The binder covers an exposed β-strand edge and a neighbouring helix on an actinomycete protein containing a fluoroacetyl-CoA-specific thioesterase-like domain. This surface mixes hydrophobic patches with arginines and lysines.

Target sequence: MTVETGMRGEATLVVTEADTACALGSGDIDVLGTPRLIALCEEATMAALVGSLEANSSSVGMRIRVDHLQPTPVGAQVSAEATLEKIDGRRLTFTVSVSDSGGLVAAGKITRVLIDRDKFMGKCCSTN

Starting 84-residue minibinder: GSSNYGSTFEAAGPYPLDLDEFSEESIEKVKEVAKKYADYFDSVQLDEDNGYFYVAQPGLFTEEQDKAYDEIFDEIDKIEEEEQ

Computed backbone of the complex, before any changes:
Amino acid sequence: MTVETGMRGEATLVVTEADTACALGSGDIDVLGTPRLIALCEEATMAALVGSLEANSSSVGMRIRVDHLQPTPVGAQVSAEATLEKIDGRRLTFTVSVSDSGGLVAAGKITRVLIDRDKFMGKCCSTN
Amino acid sequence: GSSNYGSTFEAAGPYPLDLDEFSEESIEKVKEVAKKYADYFDSVQLDEDNGYFYVAQPGLFTEEQDKAYDEIFDEIDKIEEEEQ
């Protein structure tokens, strides 16, 4: 395991109509929907971990707390940045921020938990 | 979670544990952590059948709940390390 604090990741999105609150069913206006913004933040945390996990390891989201501060219109670009701030056993705590050309769009924290792929999938996919 | 800007989105999911790797003693220690923090949240429990630890609370966590949440999983991590 080569996971270290200070590791950073980024994810970028040019907002389309499919990414809007209206299209996602999370609202009725044509701006970037919070669910897609959250997914972008998680993409950034995954990017921060690229190449650092063992072959049969992955991570899943454990906790999300993100303030969605500003709307973003269709056609605008947003970028999420994640920084690994703290490692507590299997728990990885990231700070995340999202920006567009006008400045800060969202900020918060995401905690991911390291898992063994086979064991995790066994929990959700086993039937007797 | 909120779909509108100007609000906070907060979600807390289950913490997966590989309980087949835990001794009975360690499983009981995890249950004791759940009991210790039961009054901080709507629900704190170990799902032994599926190997998940759950903390369920509607709405945003208070400062006290944020601290308790971290303490819960710090204690669970120590128990898990003892199995190593």

All structures and outcomes described here are model predictions, not experimental results.

The binder's first strand pairs with the target's edge from M62 to H68. The following loop reaches target V113, I115 and F120, while the binder's second helix faces target R63, R65, R90 and R91. Mutations always refer to the binder.

## Variant 1: P16→Q

P16→Q is predicted to disfavor binding. Proline rests against target V113, I115 and F120. Glutamine keeps the backbone hydrogen bond to target R90 but touches F120 and K123, leaving V113 and I115. A flexible, polar side chain probably suits this hydrophobic patch less than a compact ring.

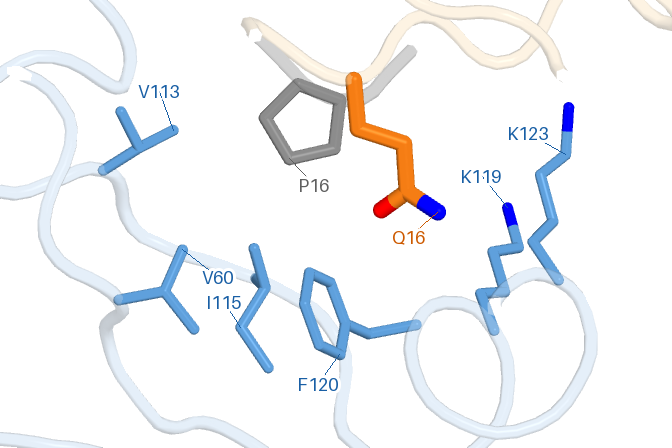
P16→Q near target V113, I115, F120 and K123, with the old side chain gray, the new one orange and target residues blue. In every panel, a dashed line is a polar contact in that particular model; the discussion ignores those that don't recur across predictions.

## Variant 2: A12→L + P16→A + E21→D + F61→D

Against the starting design, A12→L + P16→A + E21→D + F61→D is computed to be weaker. L12 gains contact with target R63, and D21 preserves the salt bridge to target K119. However, A16 loses target V113 and I115, and D61 gives up phenylalanine's contact with R63. Either loss could contribute.

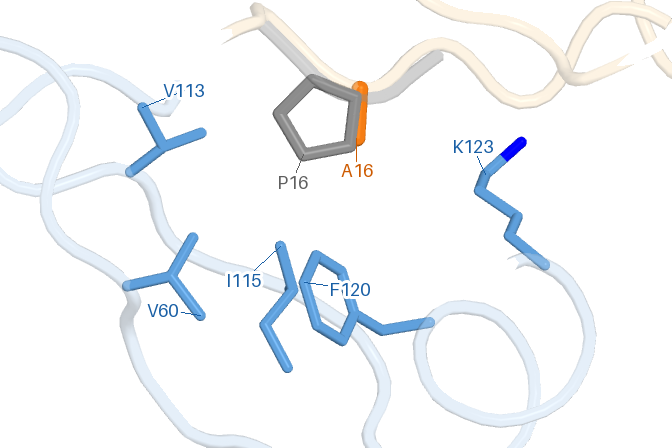
P16→A beside target V113, I115, F120 and K123.

## Variant 3: K78→E

K78→E seems to leave predicted affinity intact. Neither residue at this second-helix position makes lasting contact with the target, which probably explains why reversing the charge is tolerated.

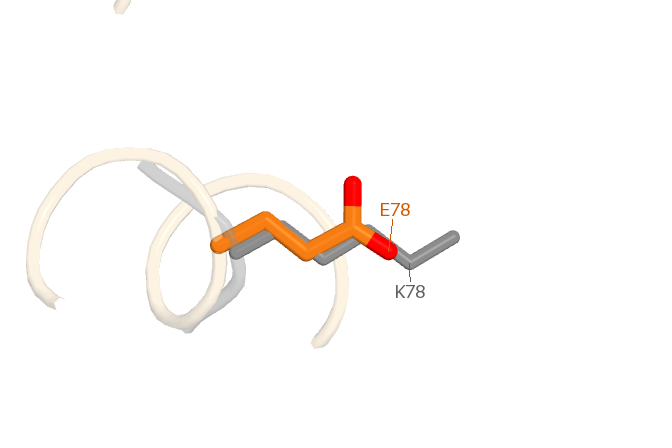
K78→E, with no target residue close enough to be drawn.

## Variant 4: P16→D

The modelled effect of P16→D is to reduce binding. Aspartate forms a salt bridge with target K123 but, like glutamine and alanine, abandons target V113 and I115. The ion pair apparently cannot replace that hydrophobic contact.

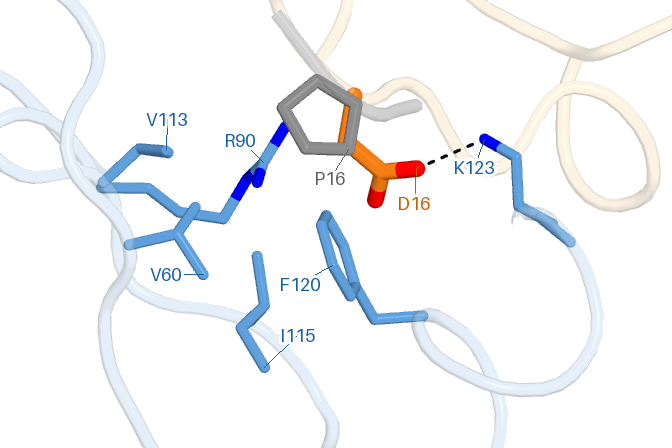
P16→D among target R90, V113, I115, F120 and K123.

## Variant 5: E10→D

The E10→D variant is expected to bind more avidly than the starting design, and is carried forward. Both acids, on the binder's first strand, form salt bridges with target R63 and R65 and lie against R65. The unchanged contacts do not explain the gain, though the shorter aspartate may sacrifice less mobility on binding.

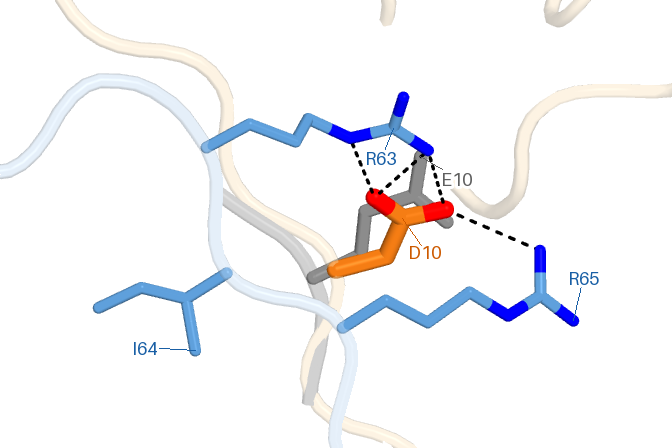
E10→D opposite target R63, I64 and R65.

## Variant 6: L60→V + D77→E

Given L60→V + D77→E, the binder is predicted to bind better, and both mutations are kept. Loop position 60 only grazes target R65, before and after. The longer E77 retains the salt bridge to target R91, lies along that side chain and adds a hydrogen bond to the backbone of target R90. Binder Y15 also gains a hydrogen bond to R90. This comparison cannot separate the mutations' contributions.

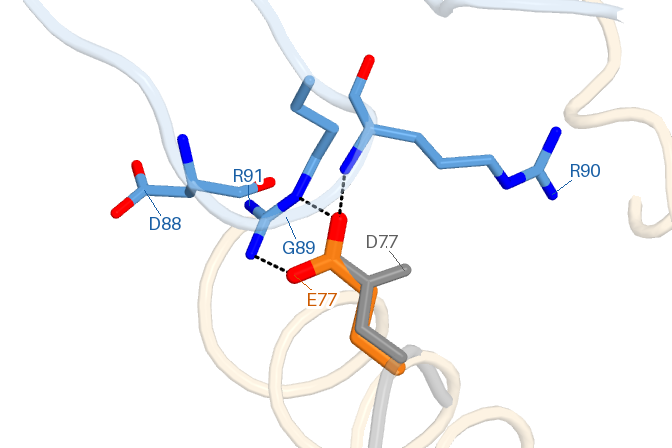
D77→E beside target D88, G89, R90 and R91.

## Variant 7: Y5→T

Y5→T has a neutral influence on predicted binding. In the binder's N-terminal loop, tyrosine spans target V31, H68, Q70 and P71, whereas threonine reaches only Q70 and P71. The ring's additional reach appears dispensable, but the best design so far retains it.

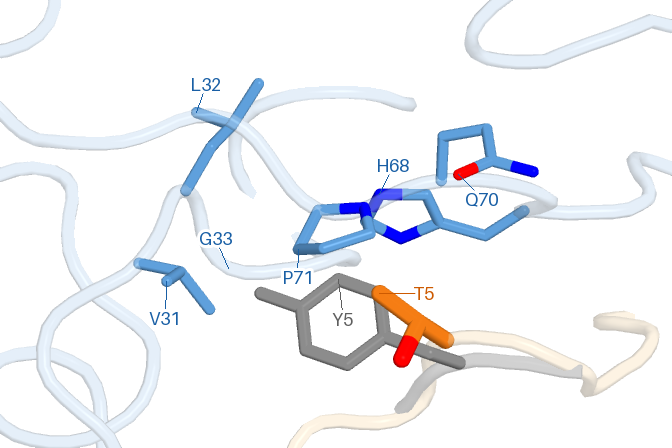
Y5→T near target V31, H68, Q70 and P71.

## Variant 8: G6→P + S7→G

G6→P + S7→G is modelled as equivalent to the best design so far, and is not adopted. Proline, which has no amide hydrogen, loses glycine's backbone hydrogen bond with target H68, while G7 maintains its own. Binder Y5 picks up contact with target L69, perhaps compensating.

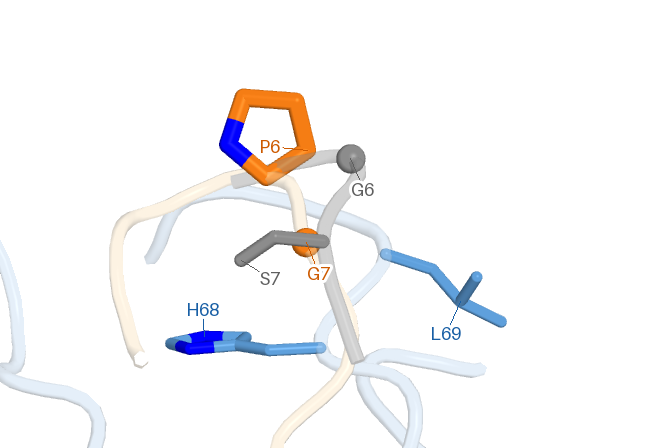
G6→P and S7→G alongside target H68 and L69.

## Variant 9: P16→V

P16→V seems to diminish predicted affinity. Valine holds target I115 and F120 but misses V113, and binder G51 and Y52 lose their contacts with target K123. Hydrophobicity alone thus looks insufficient: proline's shape, or its restraint of the loop, probably matters too.

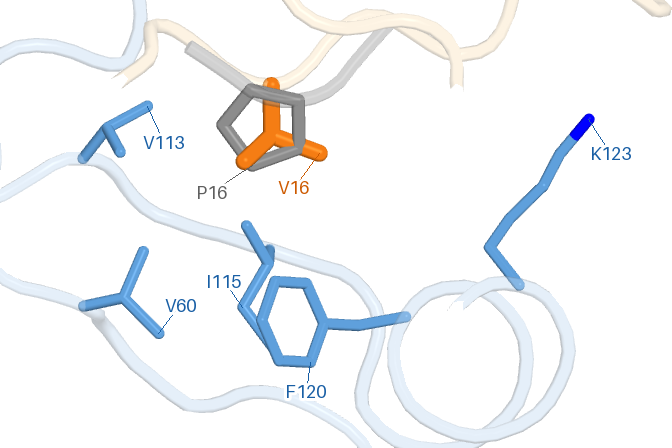
P16→V facing target V113, I115, F120 and K123.

## Variant 10: S7→G

S7→G alone does essentially nothing to computed binding, and serine stays. The position pairs with target H68 through the backbone, which glycine does equally well without a side chain.

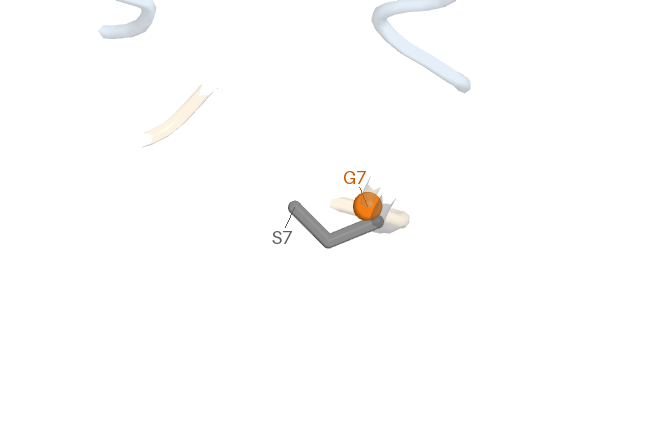
S7→G, with no target residue near enough to be shown.

## Variant 11: P14→R + Y15→Q + V60→T + E80→K

The P14→R + Y15→Q + V60→T + E80→K variant is expected to bind far less avidly than the best design so far. No reliable bound arrangement emerges, so only the old contacts are informative. P14 and V60 contribute little directly, but Y15 lies against target M62, R90, R91 and V113, and E80 pairs with R90. Removing the ring while adding positive charge near arginines is a plausible cause, though no single mutation can be blamed.

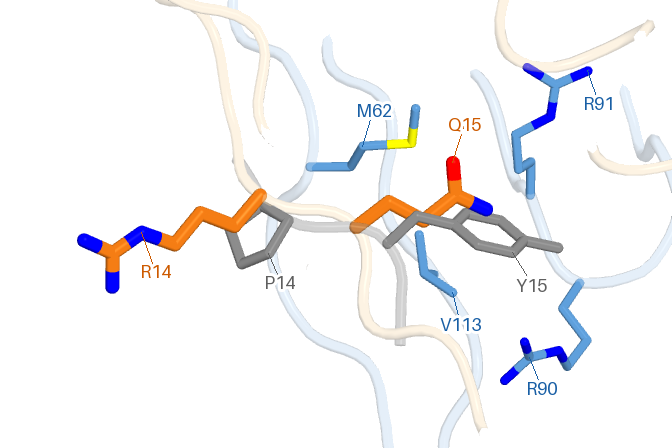
Y15→Q and P14→R with target M62, R90, R91 and V113.

## Variant 12: E77→D

With E77→D, the binder is predicted to bind no differently, and glutamate stays. Aspartate keeps the salt bridge to target R91, while the hydrogen bonds from binder positions 15 and 77 to target R90 disappear. Those bonds therefore seem to add little. The gain in variant 6 may owe more to L60→V, although its contacts do not show why.

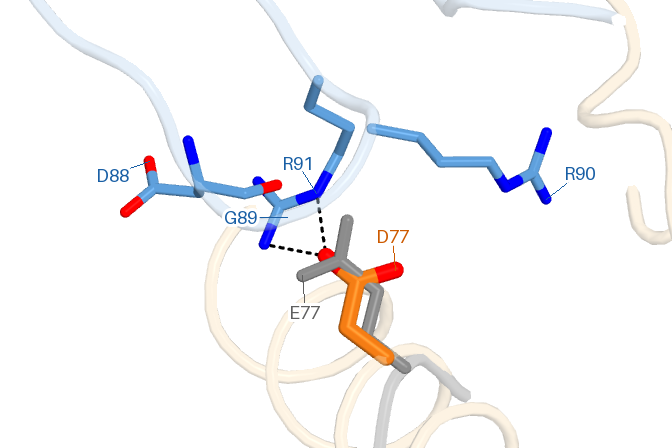
E77→D next to target D88, G89, R90 and R91.

## Variant 13: Y52→F + F61→M

Y52→F + F61→M is neutral for modelled binding and is not retained. F52, in the binder's third strand, adds target F120 to the existing contact with K123. M61 lies against target R63, as phenylalanine does, and gains a backbone hydrogen bond to R65. These additions bring no evident net benefit.

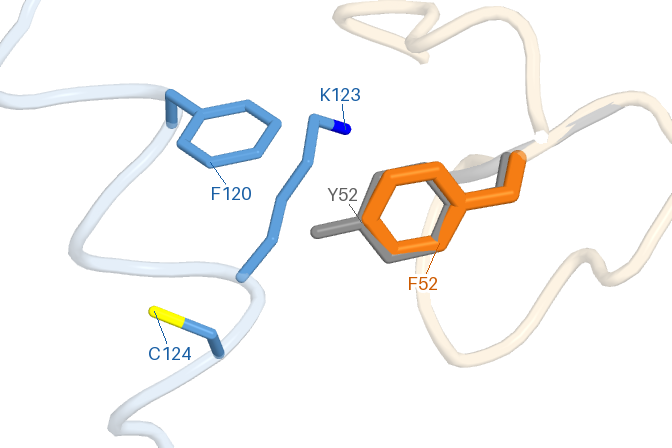
Y52→F near target F120, K123 and C124.

## Variant 14: L17→S + D66→E + Y69→L + D74→H

Compared with the best design so far, L17→S + D66→E + Y69→L + D74→H is predicted to be much weaker, and the binder cannot be placed with confidence. Beforehand, L17's backbone bonds to target K123, D66 and D74 pair with target R63 and R91 respectively, and Y69 covers target M62 and R63 while hydrogen bonding to M62's backbone. Losing the tyrosine and an acid may undermine the helix's grip, but the individual effects are unresolved.

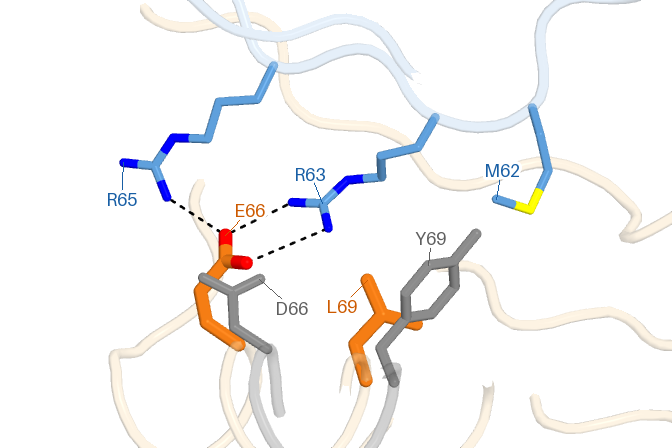
D66→E and Y69→L with target M62, R63 and R65.

## Variant 15: A12→V + D42→V

A12→V + D42→V appears to lower predicted affinity. V12 meets target R63, which alanine only brushes, while position 42, in the binder's second strand, stays clear of the target. Elsewhere, binder T8 loses target R65 and E77 loses its bond to R90. Similar losses are tolerated in other variants, so the contacts leave this decline unexplained.

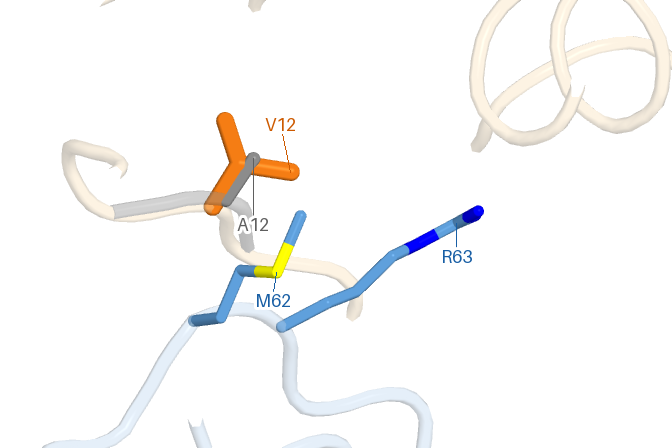
A12→V beside target M62 and R63.

## Variant 16: G6→P + A12→V + G13→A + Y52→F

The computed effect of G6→P + A12→V + G13→A + Y52→F is to improve binding, and all four are carried forward. P6 trades a backbone bond with target H68 for contact with L69, V12 meets target R63, and F52 adds target F120. A13 preserves the backbone pairing with target M62 and may stiffen the strand. Only G13→A has not appeared in a neutral or weaker combination, but it is never tested alone, so the gain belongs to the set.

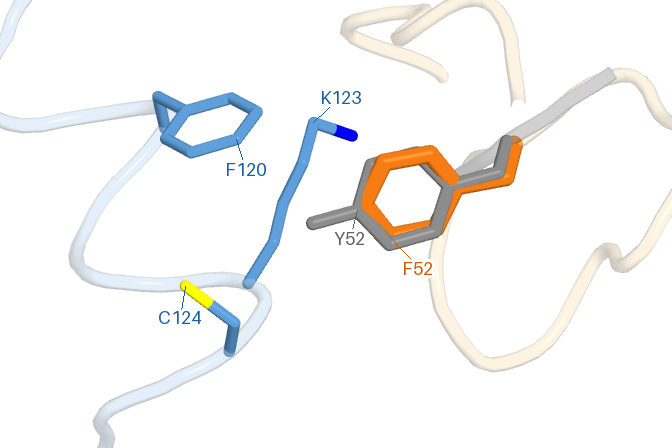
Y52→F alongside target F120, K123 and C124.

## Variant 17: P6→Y + D10→R + V60→A + E77→P

The P6→Y + D10→R + V60→A + E77→P variant is predicted to bind far less avidly than the best design so far. Y6 touches target D67 as well as L69, and A60 loses a marginal contact with target R65. R10 forfeits the salt bridges to target R63 and R65, bringing like charges together, while P77 loses target R91 and may distort the helix. Removing both acids is a likely, though unisolated, cause.

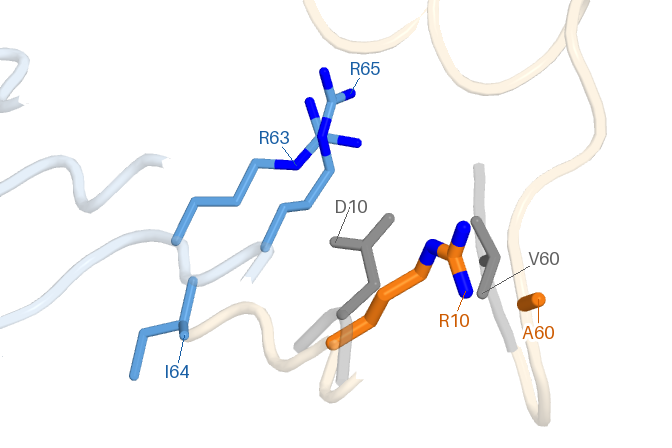
D10→R and V60→A near target R63, I64 and R65.

## What the target wants

The best design overall is variant 16, predicted to bind far better than the start through a confidently modelled interface. It carries G6→P + E10→D + A12→V + G13→A + Y52→F + L60→V + D77→E.

Final sequence: GSSNYPSTFDAVAPYPLDLDEFSEESIEKVKEVAKKYADYFDSVQLDEDNGFFYVAQPGVFTEEQDKAYDEIFDEIEKIEEEEQ

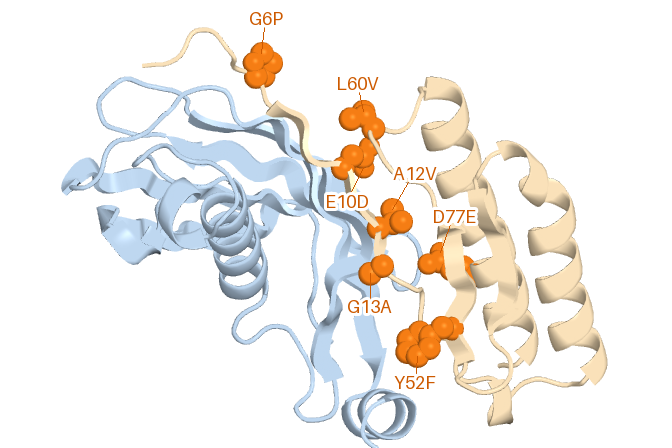
The final complex, with the target pale blue, the binder pale orange and side chains that differ from the start as orange spheres.

The predictions favor a strand whose backbone, at binder positions 7, 9, 11 and 13, pairs with target H68, V66, I64 and M62. Single substitutions give the clearest preferences: proline at 16, against target V113, I115 and F120, and aspartate over glutamate at 10, facing target R63 and R65. At 77, either acid serves target R91.

The modelled interface also rests on binder aromatics, with F9 against target I38 and I64, and Y15, Y69 and F73 around target M62. Binder acids at 18, 21, 66, 74 and 80 meet the target's lysine and arginines. None of these is tested individually, whereas positions 5, 7 and 78 each tolerate the substitution tried.

The predictions argue against replacing P16 and, with less certainty about individual causes, against removing the tyrosines at 15 and 69 or putting basic residues opposite the target's arginines.